Fitting a nanobody to a Holliday junction resolvase

This site on a Holliday junction resolvase poses a mixed chemical problem. Its strands present aliphatic and aromatic side chains, while the adjoining loops offer backbone groups and lysine charges. A binder must cover the greasy surface without leaving polar groups buried and unpaired. All structures and binding outcomes here are in silico predictions, not measurements.

Target sequence: MSSRKGYRSELEAVHEYEKRGWTVYKPQKTSKFGTQDIFGMFDLIALSPDGSEIHFVQVKSNSTHGFLKKLKDWREKHKVKKVEWRLMVRLDARKHETKWRIYR

Starting nanobody: EVQLVESGGGLVQAGGSLRLSCVASGITSPLFAMAWYRQPPGNERDWVATILLDIPFYADSVKGRFTVSRDNAKNTLYLQMNSLEPEDTATYYCWDVLQDIWGQGTLVTVSS

Co-folded model of the target and the binder:
């Protein structure tokens, strides 16, 4: 479930994919408590420009918020060729040189 | 073993419509992901559309003109092609993304 800050980080992640030519699906907000997650786990799906790679992405701000354990457990159960299950953490630009930390 | 067979290609006039079918034999996965690609004469194979979990994705060149869909009961992937242009002339292939299996292709020729 995203907050206003989390929603902005999600839109920034969408932009990062789109500027590299990827096509992104992000579910519409359907409740007052946030956007409905994909599989209860991911905020967006990104498809590579040539259609050959699929990323399922959870977006977090500042930290992993405990998602890494969930992601590890998910990946153990869902090993799928051509699919990457990914966490992207938006970092504070005042504290870090990189804008994103990516766990895959 | 999964096999994919495309059909529905042919000669059609510009502005016309055509529906391609891709019949899959075998068991589809919970993350059903099927795609259409096309290879114009003398050119590389280009992505056209993908359907994943009933979510359609389209290349910019076909958006608004083509519709990808599937019928799970028939294990069939469809590509509805409207407002066809000569530049749509190609051999169209279906691809099972997760299993990395291609069909044989079906030729679409769009005449002016």
């Amino acid at each position: 479930m995203s907050s206003r800050k989390g929603y902005r980080s999600e839109l920034e992640a969408v932009h990062e994919y789109e500027k590299r030519g990827w096509t992104v699906y992000k579910p519409q907000k359907t409740s007052k408590f946030g956007t409905q997650d994909i599989f209860g786990m991911f905020d967006l799906i990104a498809l590579s420009p040539d259609g050959s790679e699929i990323h399922f992405v959870q977006v977090k701000s500042n930290s992993t918020h405990g998602f890494l354990k969930k992601l590890k457990d998910w990946r153990e159960k869902h090993k799928v060729k051509k699919v990457e299950w990914r966490l992207m953490v938006r970092l504070d630009a005042r504290k870090h040189e990189t804008k994103w930390r990516i766990y895959r | 073993e999964v096999q994919l067979v495309e059909s529905g290609g042919g000669l059609v006039q510009a502005g016309g419509s055509l529906r391609l079918s891709c019949v899959a034999s075998g068991i589809t996965s919970p993350l059903f992901a099927m795609a259409w690609y096309r290879q114009p004469p003398g050119n590389e194979r280009d992505w056209v559309a993908t359907i994943l979990l009933d979510i359609p994705f389209y290349a910019d060149s076909v958006k608004g003109r083509f519709t990808v869909s599937r019928d799970n009961a028939k294990n069939t992937l469809y590509l509805q092609m409207n407002s066809l242009e000569p530049e749509d002339t190609a051999t169209y292939y279906c691809w099972d993304v997760l299993q990395d299996i291609w069909g044989q292709g079906t030729l679409v020729t769009v005449s002016s």

Numbering runs sequentially along each chain and follows no antibody scheme. Every change is made in the nanobody, and each design is compared with the best design so far, from which it is built.

1. Q: The binder's Ala33 in CDR1 grazes the target's Ile54, and Leu52 in CDR2 rests against the target's Ile45 and Ile54. What is the likely effect of A33T + L52G? A: A large predicted loss in binding, so the starting design stays. The complex cannot be modelled reliably. Glycine may leave a hydrophobic gap, but either change could be responsible.

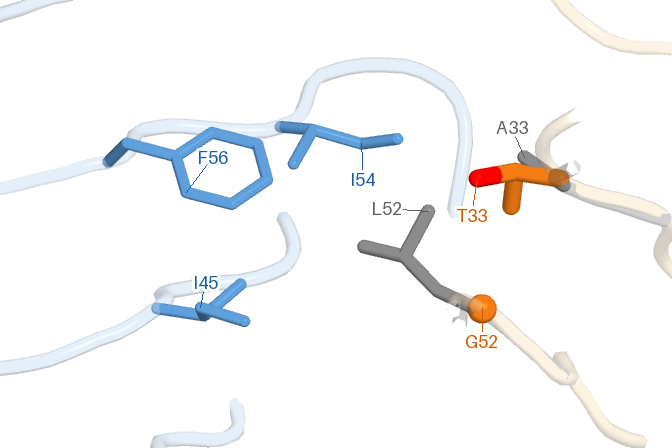
A33T + L52G, laid onto the earlier design's pose near target Ile45, Ile54 and Phe56, with old side chains gray, new ones orange and target residues blue. Only one of the repeated predictions is pictured each time, with dashes for its possible hydrogen bonds; only those that persist from model to model count as bonds in the text.

2. Q: Leu52 again starts against the target's Ile45 and Ile54. Does L52V strengthen the binder's hold? A: Yes, predicted binding is much stronger, and this becomes the best design so far. Val52 keeps the target's Ile45 and trades Ile54 for Phe56. The shorter, branched side chain probably sits more snugly on these strands.

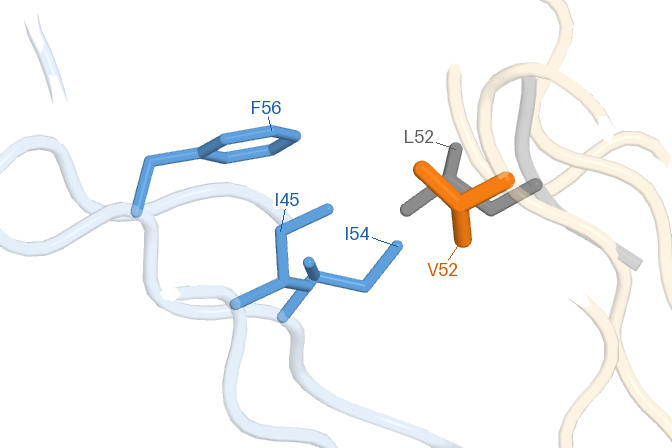
L52V near target Ile45, Ile54 and Phe56.

3. Q: Val52 meets the target's Ile45 and Phe56, and Val97 in CDR3 meets its Ile54. Which way does V52L + V97Y shift affinity? A: Neither way; predicted affinity is about the same, and neither change is kept. Leu52 touches the target's Ile54 instead. Tyr97 lies along the target's Gly51, Ser52, Ile54 and Lys82, hydrogen bonding to the Gly51 backbone and, through its own backbone, to that of Lys82. These gains may offset a poorer fit at position 52.

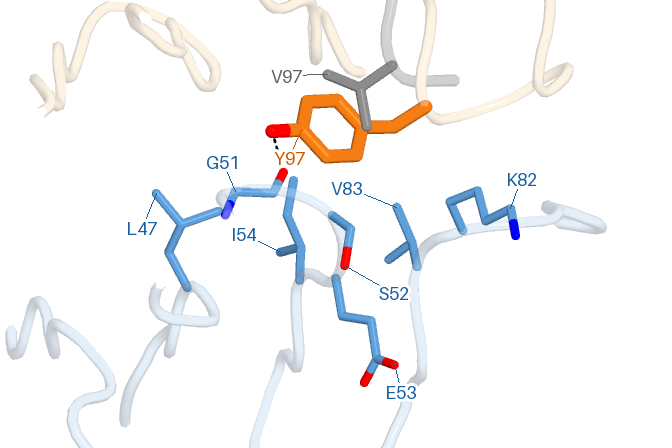
V97Y near target Gly51, Ser52, Ile54 and Lys82.

4. Q: Ile55 in CDR2 leans on the target's Tyr25, and Leu98 in CDR3 on its Val80. Is I55Y + L98Q likely to hurt the interaction? A: No, it is predicted to help, and both changes carry forward. Tyr55 spans the target's Tyr25 and Ile45, while Gln98 keeps Val80. A polar amide may suit the lysine-rich loop around Val80, but neither change can be credited alone.

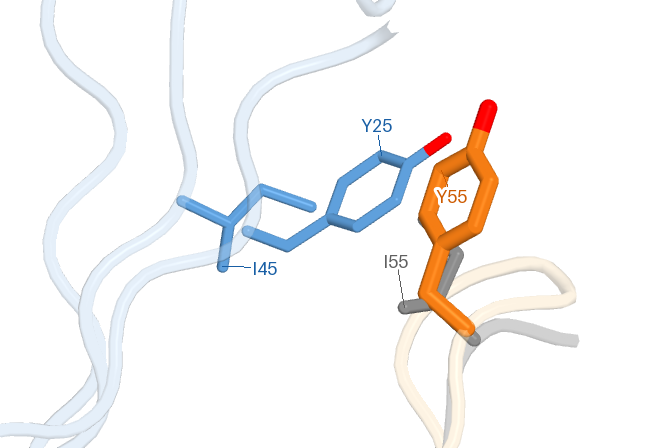
I55Y near target Tyr25 and Ile45.

5. Q: Tyr55 covers the target's Tyr25 and Ile45, while its neighbour Pro56 has no lasting target contact. Does Y55I + P56T lose affinity? A: No, it gains predicted affinity, so the best design so far now carries L52V + P56T + L98Q. Ile55 touches only the target's Tyr25, Thr56 stays clear of the target, and the binder's Asp100 gains contact with the target's Lys82. Removing proline might relax CDR2, though the pair leaves the cause open.

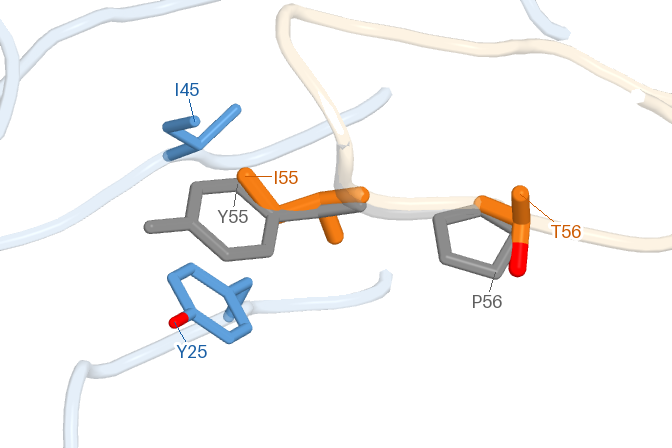
Y55I + P56T near target Tyr25 and Ile45.

6. Q: Phe32 in CDR1 now nestles among the target's Phe39, Phe56 and Trp85, and Ala33 grazes its Ile54. What should F32L + A33I do? A: Predicted binding falls sharply, and the pair is dropped. Leu32 makes no lasting contact, and Ile33 only brushes the target's Ile54 and Val83. Lost aromatic packing is a plausible cause, although added bulk at position 33 may also matter.

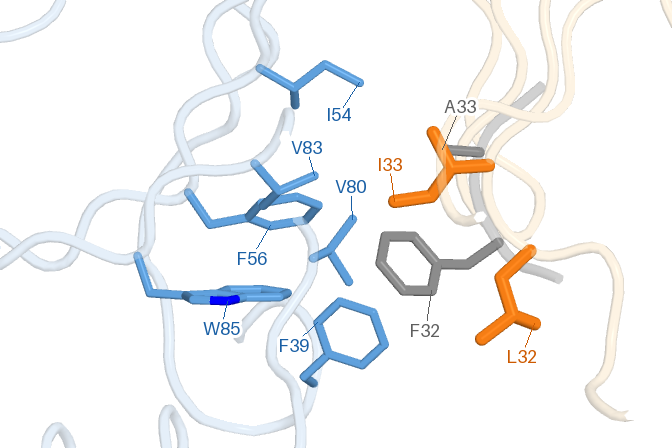
F32L + A33I near target Phe39, Ile54, Phe56, Val83 and Trp85.

7. Q: Ile55 touches the target's Tyr25, and Phe57 in CDR2 lies across its Thr23, Tyr25 and Leu47. Does I55Y + F57I tighten the hold? A: No, modelled binding is much weaker, and neither change stays. Tyr55 adds the target's Ile45, but Ile57 reaches only Thr23 and Leu47. Losing the ring that meets the target's Tyr25 may account for part of the drop.

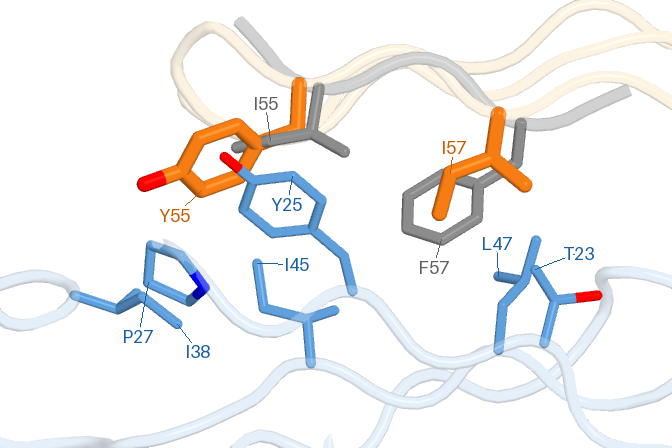
I55Y + F57I near target Thr23, Tyr25, Ile45 and Leu47.

8. Q: Ile55 rests on the target's Tyr25. In which direction does I55Y alone move affinity? A: Downward in the prediction, so Ile55 stays. Tyr55 adds the target's Ile45 and the binder's Phe32 picks up Val80, but Val52 loses Ile45 and Asp100 loses its packing against Lys82. The larger ring may displace its neighbour. This suggests that restoring isoleucine contributes to the gain in design 5.

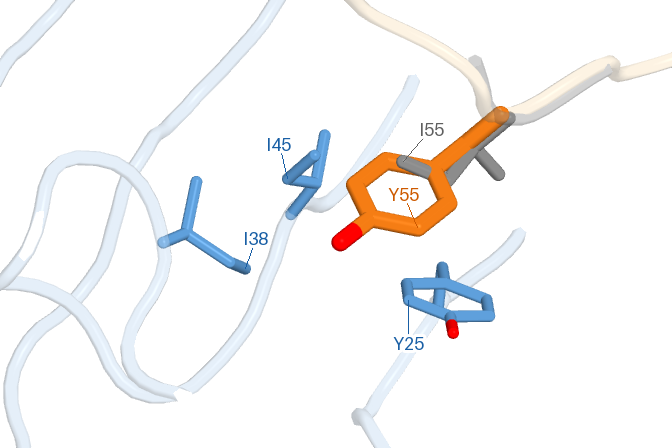
I55Y near target Tyr25, Ile38 and Ile45.

9. Q: Thr50 in CDR2 sits against the target's Leu47. Would T50S harm the interaction? A: Yes, it likely does, and Thr50 is retained. Ser50 hardly reaches the target's leucine. Serine keeps the hydroxyl but lacks the methyl group, which probably supplies the useful hydrophobic contact.

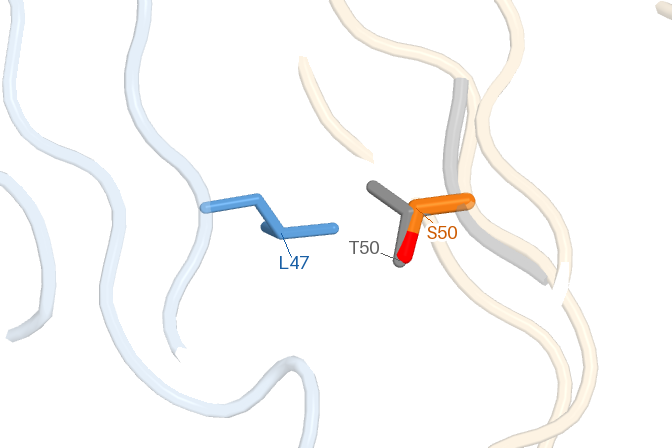
T50S near target Leu47.

10. Q: Phe32 contacts the target's Phe39, Phe56 and Trp85, and Ile55 its Tyr25. Does F32D + I55Y give up affinity? A: Yes, the predicted loss is large, and both changes are discarded. No dependable binding arrangement emerges, so there are no contacts to read. A carboxylate facing aromatic rings could compound the cost already seen for Tyr55.

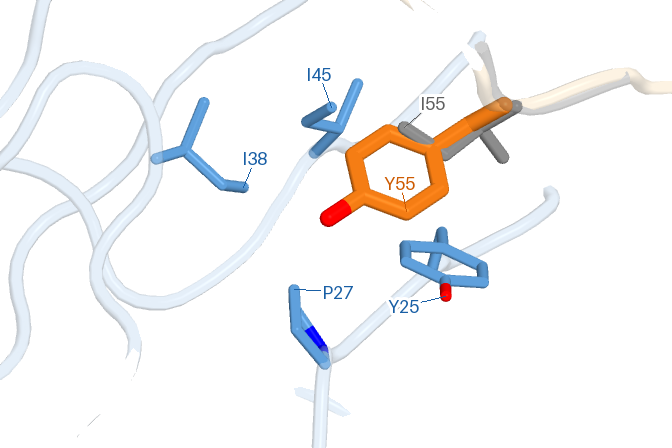
I55Y near target Tyr25, Pro27, Ile38 and Ile45.

11. Q: Phe32 occupies that aromatic cluster, while Asp100 in CDR3 lies against the target's Lys81 and Lys82, forming a salt bridge with Lys81. What is the likely effect of F32I + D100S? A: A large computed loss in binding, so neither is adopted. Ile32 only skims the target's Phe56 and Trp85, and Ser100 skims the lysines with no salt bridge. Packing and charge pairing suffer together, so their costs cannot be separated.

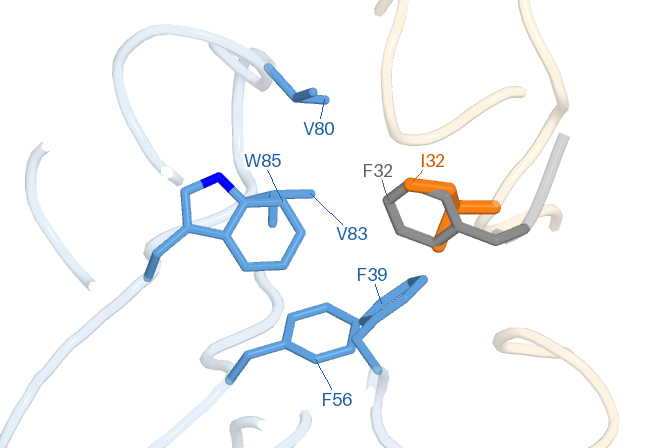
F32I near target Phe39, Phe56 and Trp85.

12. Q: Gln98 touches the target's Val80, and Asp100 pairs with its Lys81 while resting on Lys82. Does Q98N + D100E strengthen binding? A: No, predicted binding weakens, and the pair is set aside. The shorter Asn98 scarcely reaches the target's Val80, and Glu100 touches both lysines without the salt bridge. The binder's Phe32 and Val52 also lose contacts, hinting that the whole binder shifts.

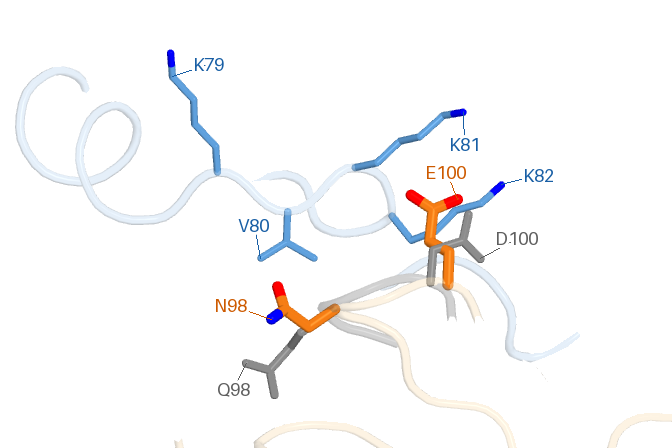
Q98N + D100E near target Val80, Lys81 and Lys82.

13. Q: Phe57 spans the target's Thr23, Tyr25 and Leu47. Which way does F57I alone send affinity? A: Steeply downward in the prediction, so Phe57 stays. The model cannot place the binder with confidence. Together with design 7, this suggests that the flat ring covers the patch in a way a branched aliphatic side chain cannot.

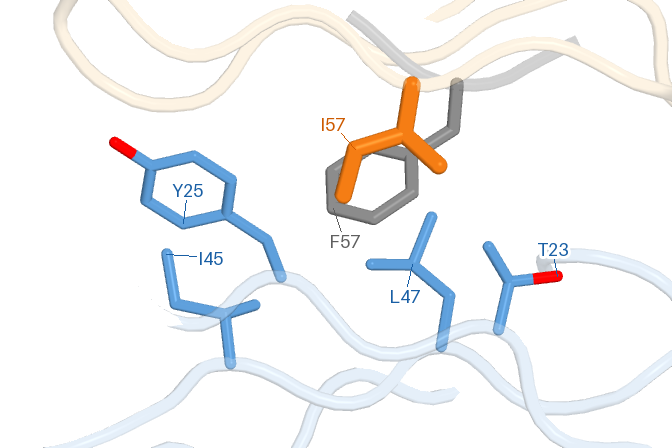
F57I near target Thr23, Tyr25, Ile45 and Leu47.

14. Q: Phe32 sits among the target's Phe39, Phe56 and Trp85. Is F32R likely to hurt the interaction? A: Yes, predicted binding declines, and the change is not kept. Arginine can stack on aromatic rings, but Arg32 finds no stable partner here. The binder's Leu31 takes up the target's Phe39, apparently an incomplete substitute, and Val52 loses Ile45.

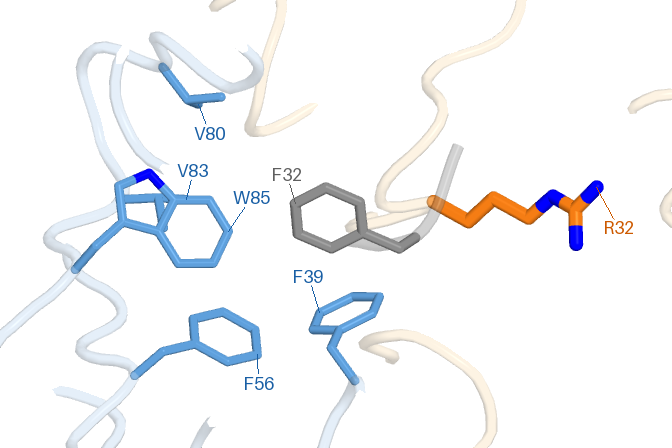
F32R near target Phe39, Phe56 and Trp85.

15. Q: Phe32 meets the same rings, and Ile55 meets the target's Tyr25. Does F32L + I55K lose affinity? A: Yes, a great deal in the model, and neither change carries forward. Lys55 still lies against the target's Tyr25, but Leu32 only brushes Phe39, Phe56 and Val83. As in design 6, leucine seems a poor stand-in for the ring, though lysine's share of the loss is unknown.

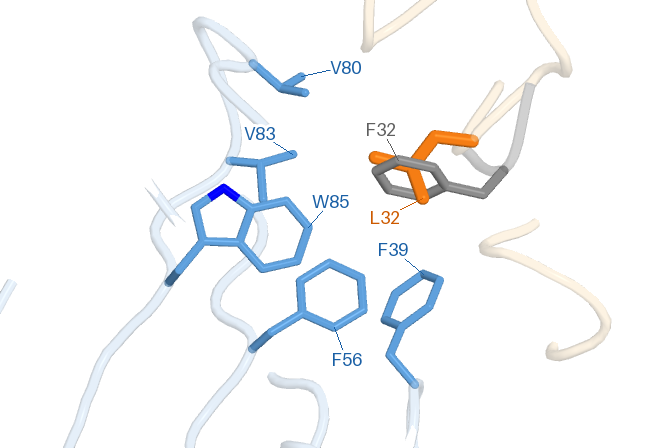
F32L near target Phe39, Phe56, Val83 and Trp85.

16. Q: Asp100 touches the target's Lys81 and Lys82 and is salt-bridged to Lys81. What should D100E do alone? A: It likely weakens binding, so Asp100 remains. Glu100 stays against both lysines but forms no bridge, and the binder's Phe32, Val52 and Trp95 each shed contact. The charge is unchanged, so the extra methylene probably misplaces the carboxylate.

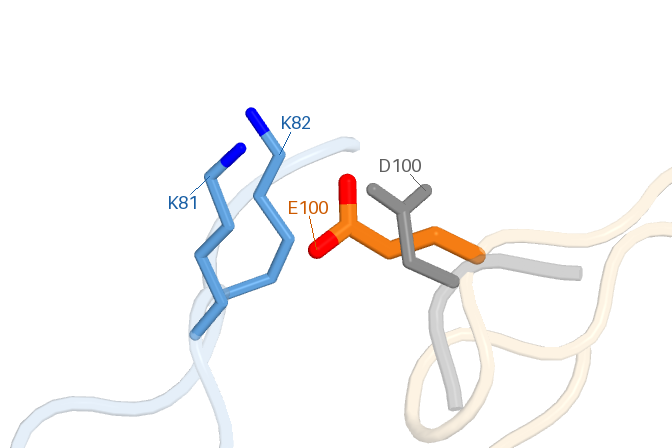
D100E near target Lys81 and Lys82.

17. Q: Phe32 engages the target's Phe39, Phe56 and Trp85. Does F32D alone improve the hold? A: No, computed binding is weaker, and Phe32 is kept. Asp32 makes no lasting contact, while the binder's Leu31 moves onto the target's Phe39, Phe56 and Val83. As with Arg32, this neighbour may soften the loss by covering part of the vacated surface.

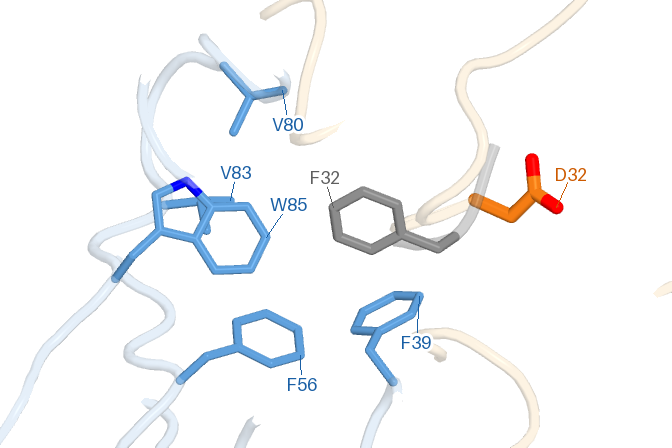
F32D near target Phe39, Phe56, Val83 and Trp85.

18. Q: Val52 contacts the target's Ile45 and Phe56. In which direction does V52L alone shift affinity? A: Downward in the prediction, so Val52 stays. Leu52 keeps the target's Phe56 but swaps Ile45 for Ile54. The binder's Phe32 loses Trp85, its Thr50 loses Leu47, and its Tyr37 loses a hydrogen bond to the target's Ser52 backbone. The longer side chain seems to unsettle the surrounding fit, consistent with design 2.

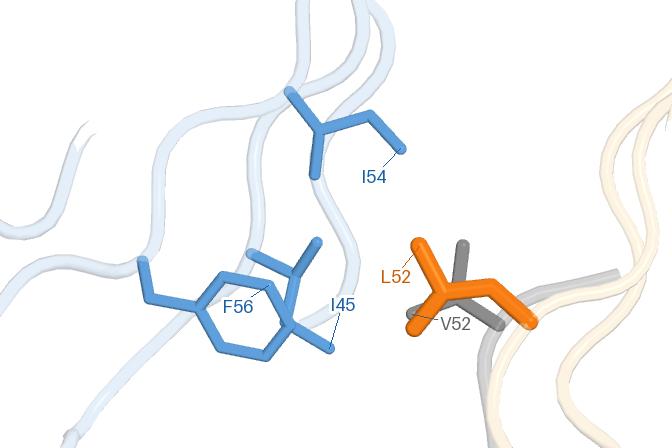
V52L near target Ile45, Ile54 and Phe56.

The best design overall is design 5, which carries L52V + P56T + L98Q. It is predicted to bind far better than the starting nanobody, with a confidently modelled interface.

Final nanobody: EVQLVESGGGLVQAGGSLRLSCVASGITSPLFAMAWYRQPPGNERDWVATIVLDITFYADSVKGRFTVSRDNAKNTLYLQMNSLEPEDTATYYCWDVQQDIWGQGTLVTVSS

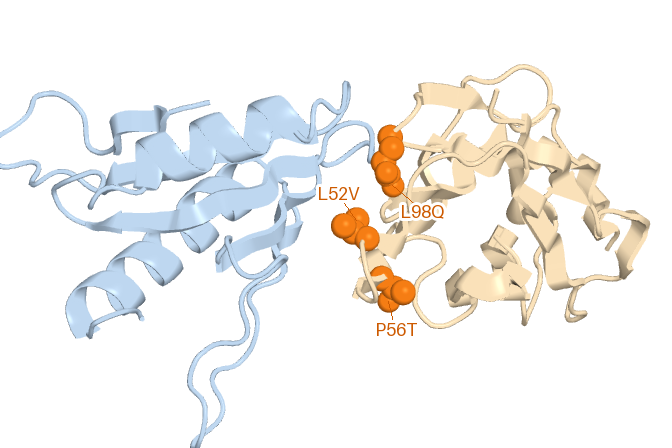
The whole final complex, with the target pale blue, the binder pale orange and side chains that differ from the start shown as orange spheres.

For this target, the predictions favor two aromatic anchors on the binder: Phe32 among the target's Phe39, Phe56 and Trp85, and Phe57 across its Thr23, Tyr25 and Leu47. Between them they favor compact, branched side chains, with Thr50 on the target's Leu47, Val52 on its Ile45 and Phe56, and Ile55 on its Tyr25. At the charged edge, the short acid Asp100 pairs with the target's Lys81.

Gln98, beside the target's Val80, and Thr56 belong to the best design, but neither is tested alone. The binder's framework residues Tyr37 and Trp47 engage the target's loop around Asp50 and Gly51, and its Leu53 and Trp95 also make contact, though none of these is varied.

The predictions argue against aliphatic or charged replacements for Phe32, isoleucine at 57, serine at 50, extra bulk at 52 or 55, and a longer acid at 100. Even a conservative change, or one that adds a contact, can lower predicted binding when neighbouring residues lose their fit.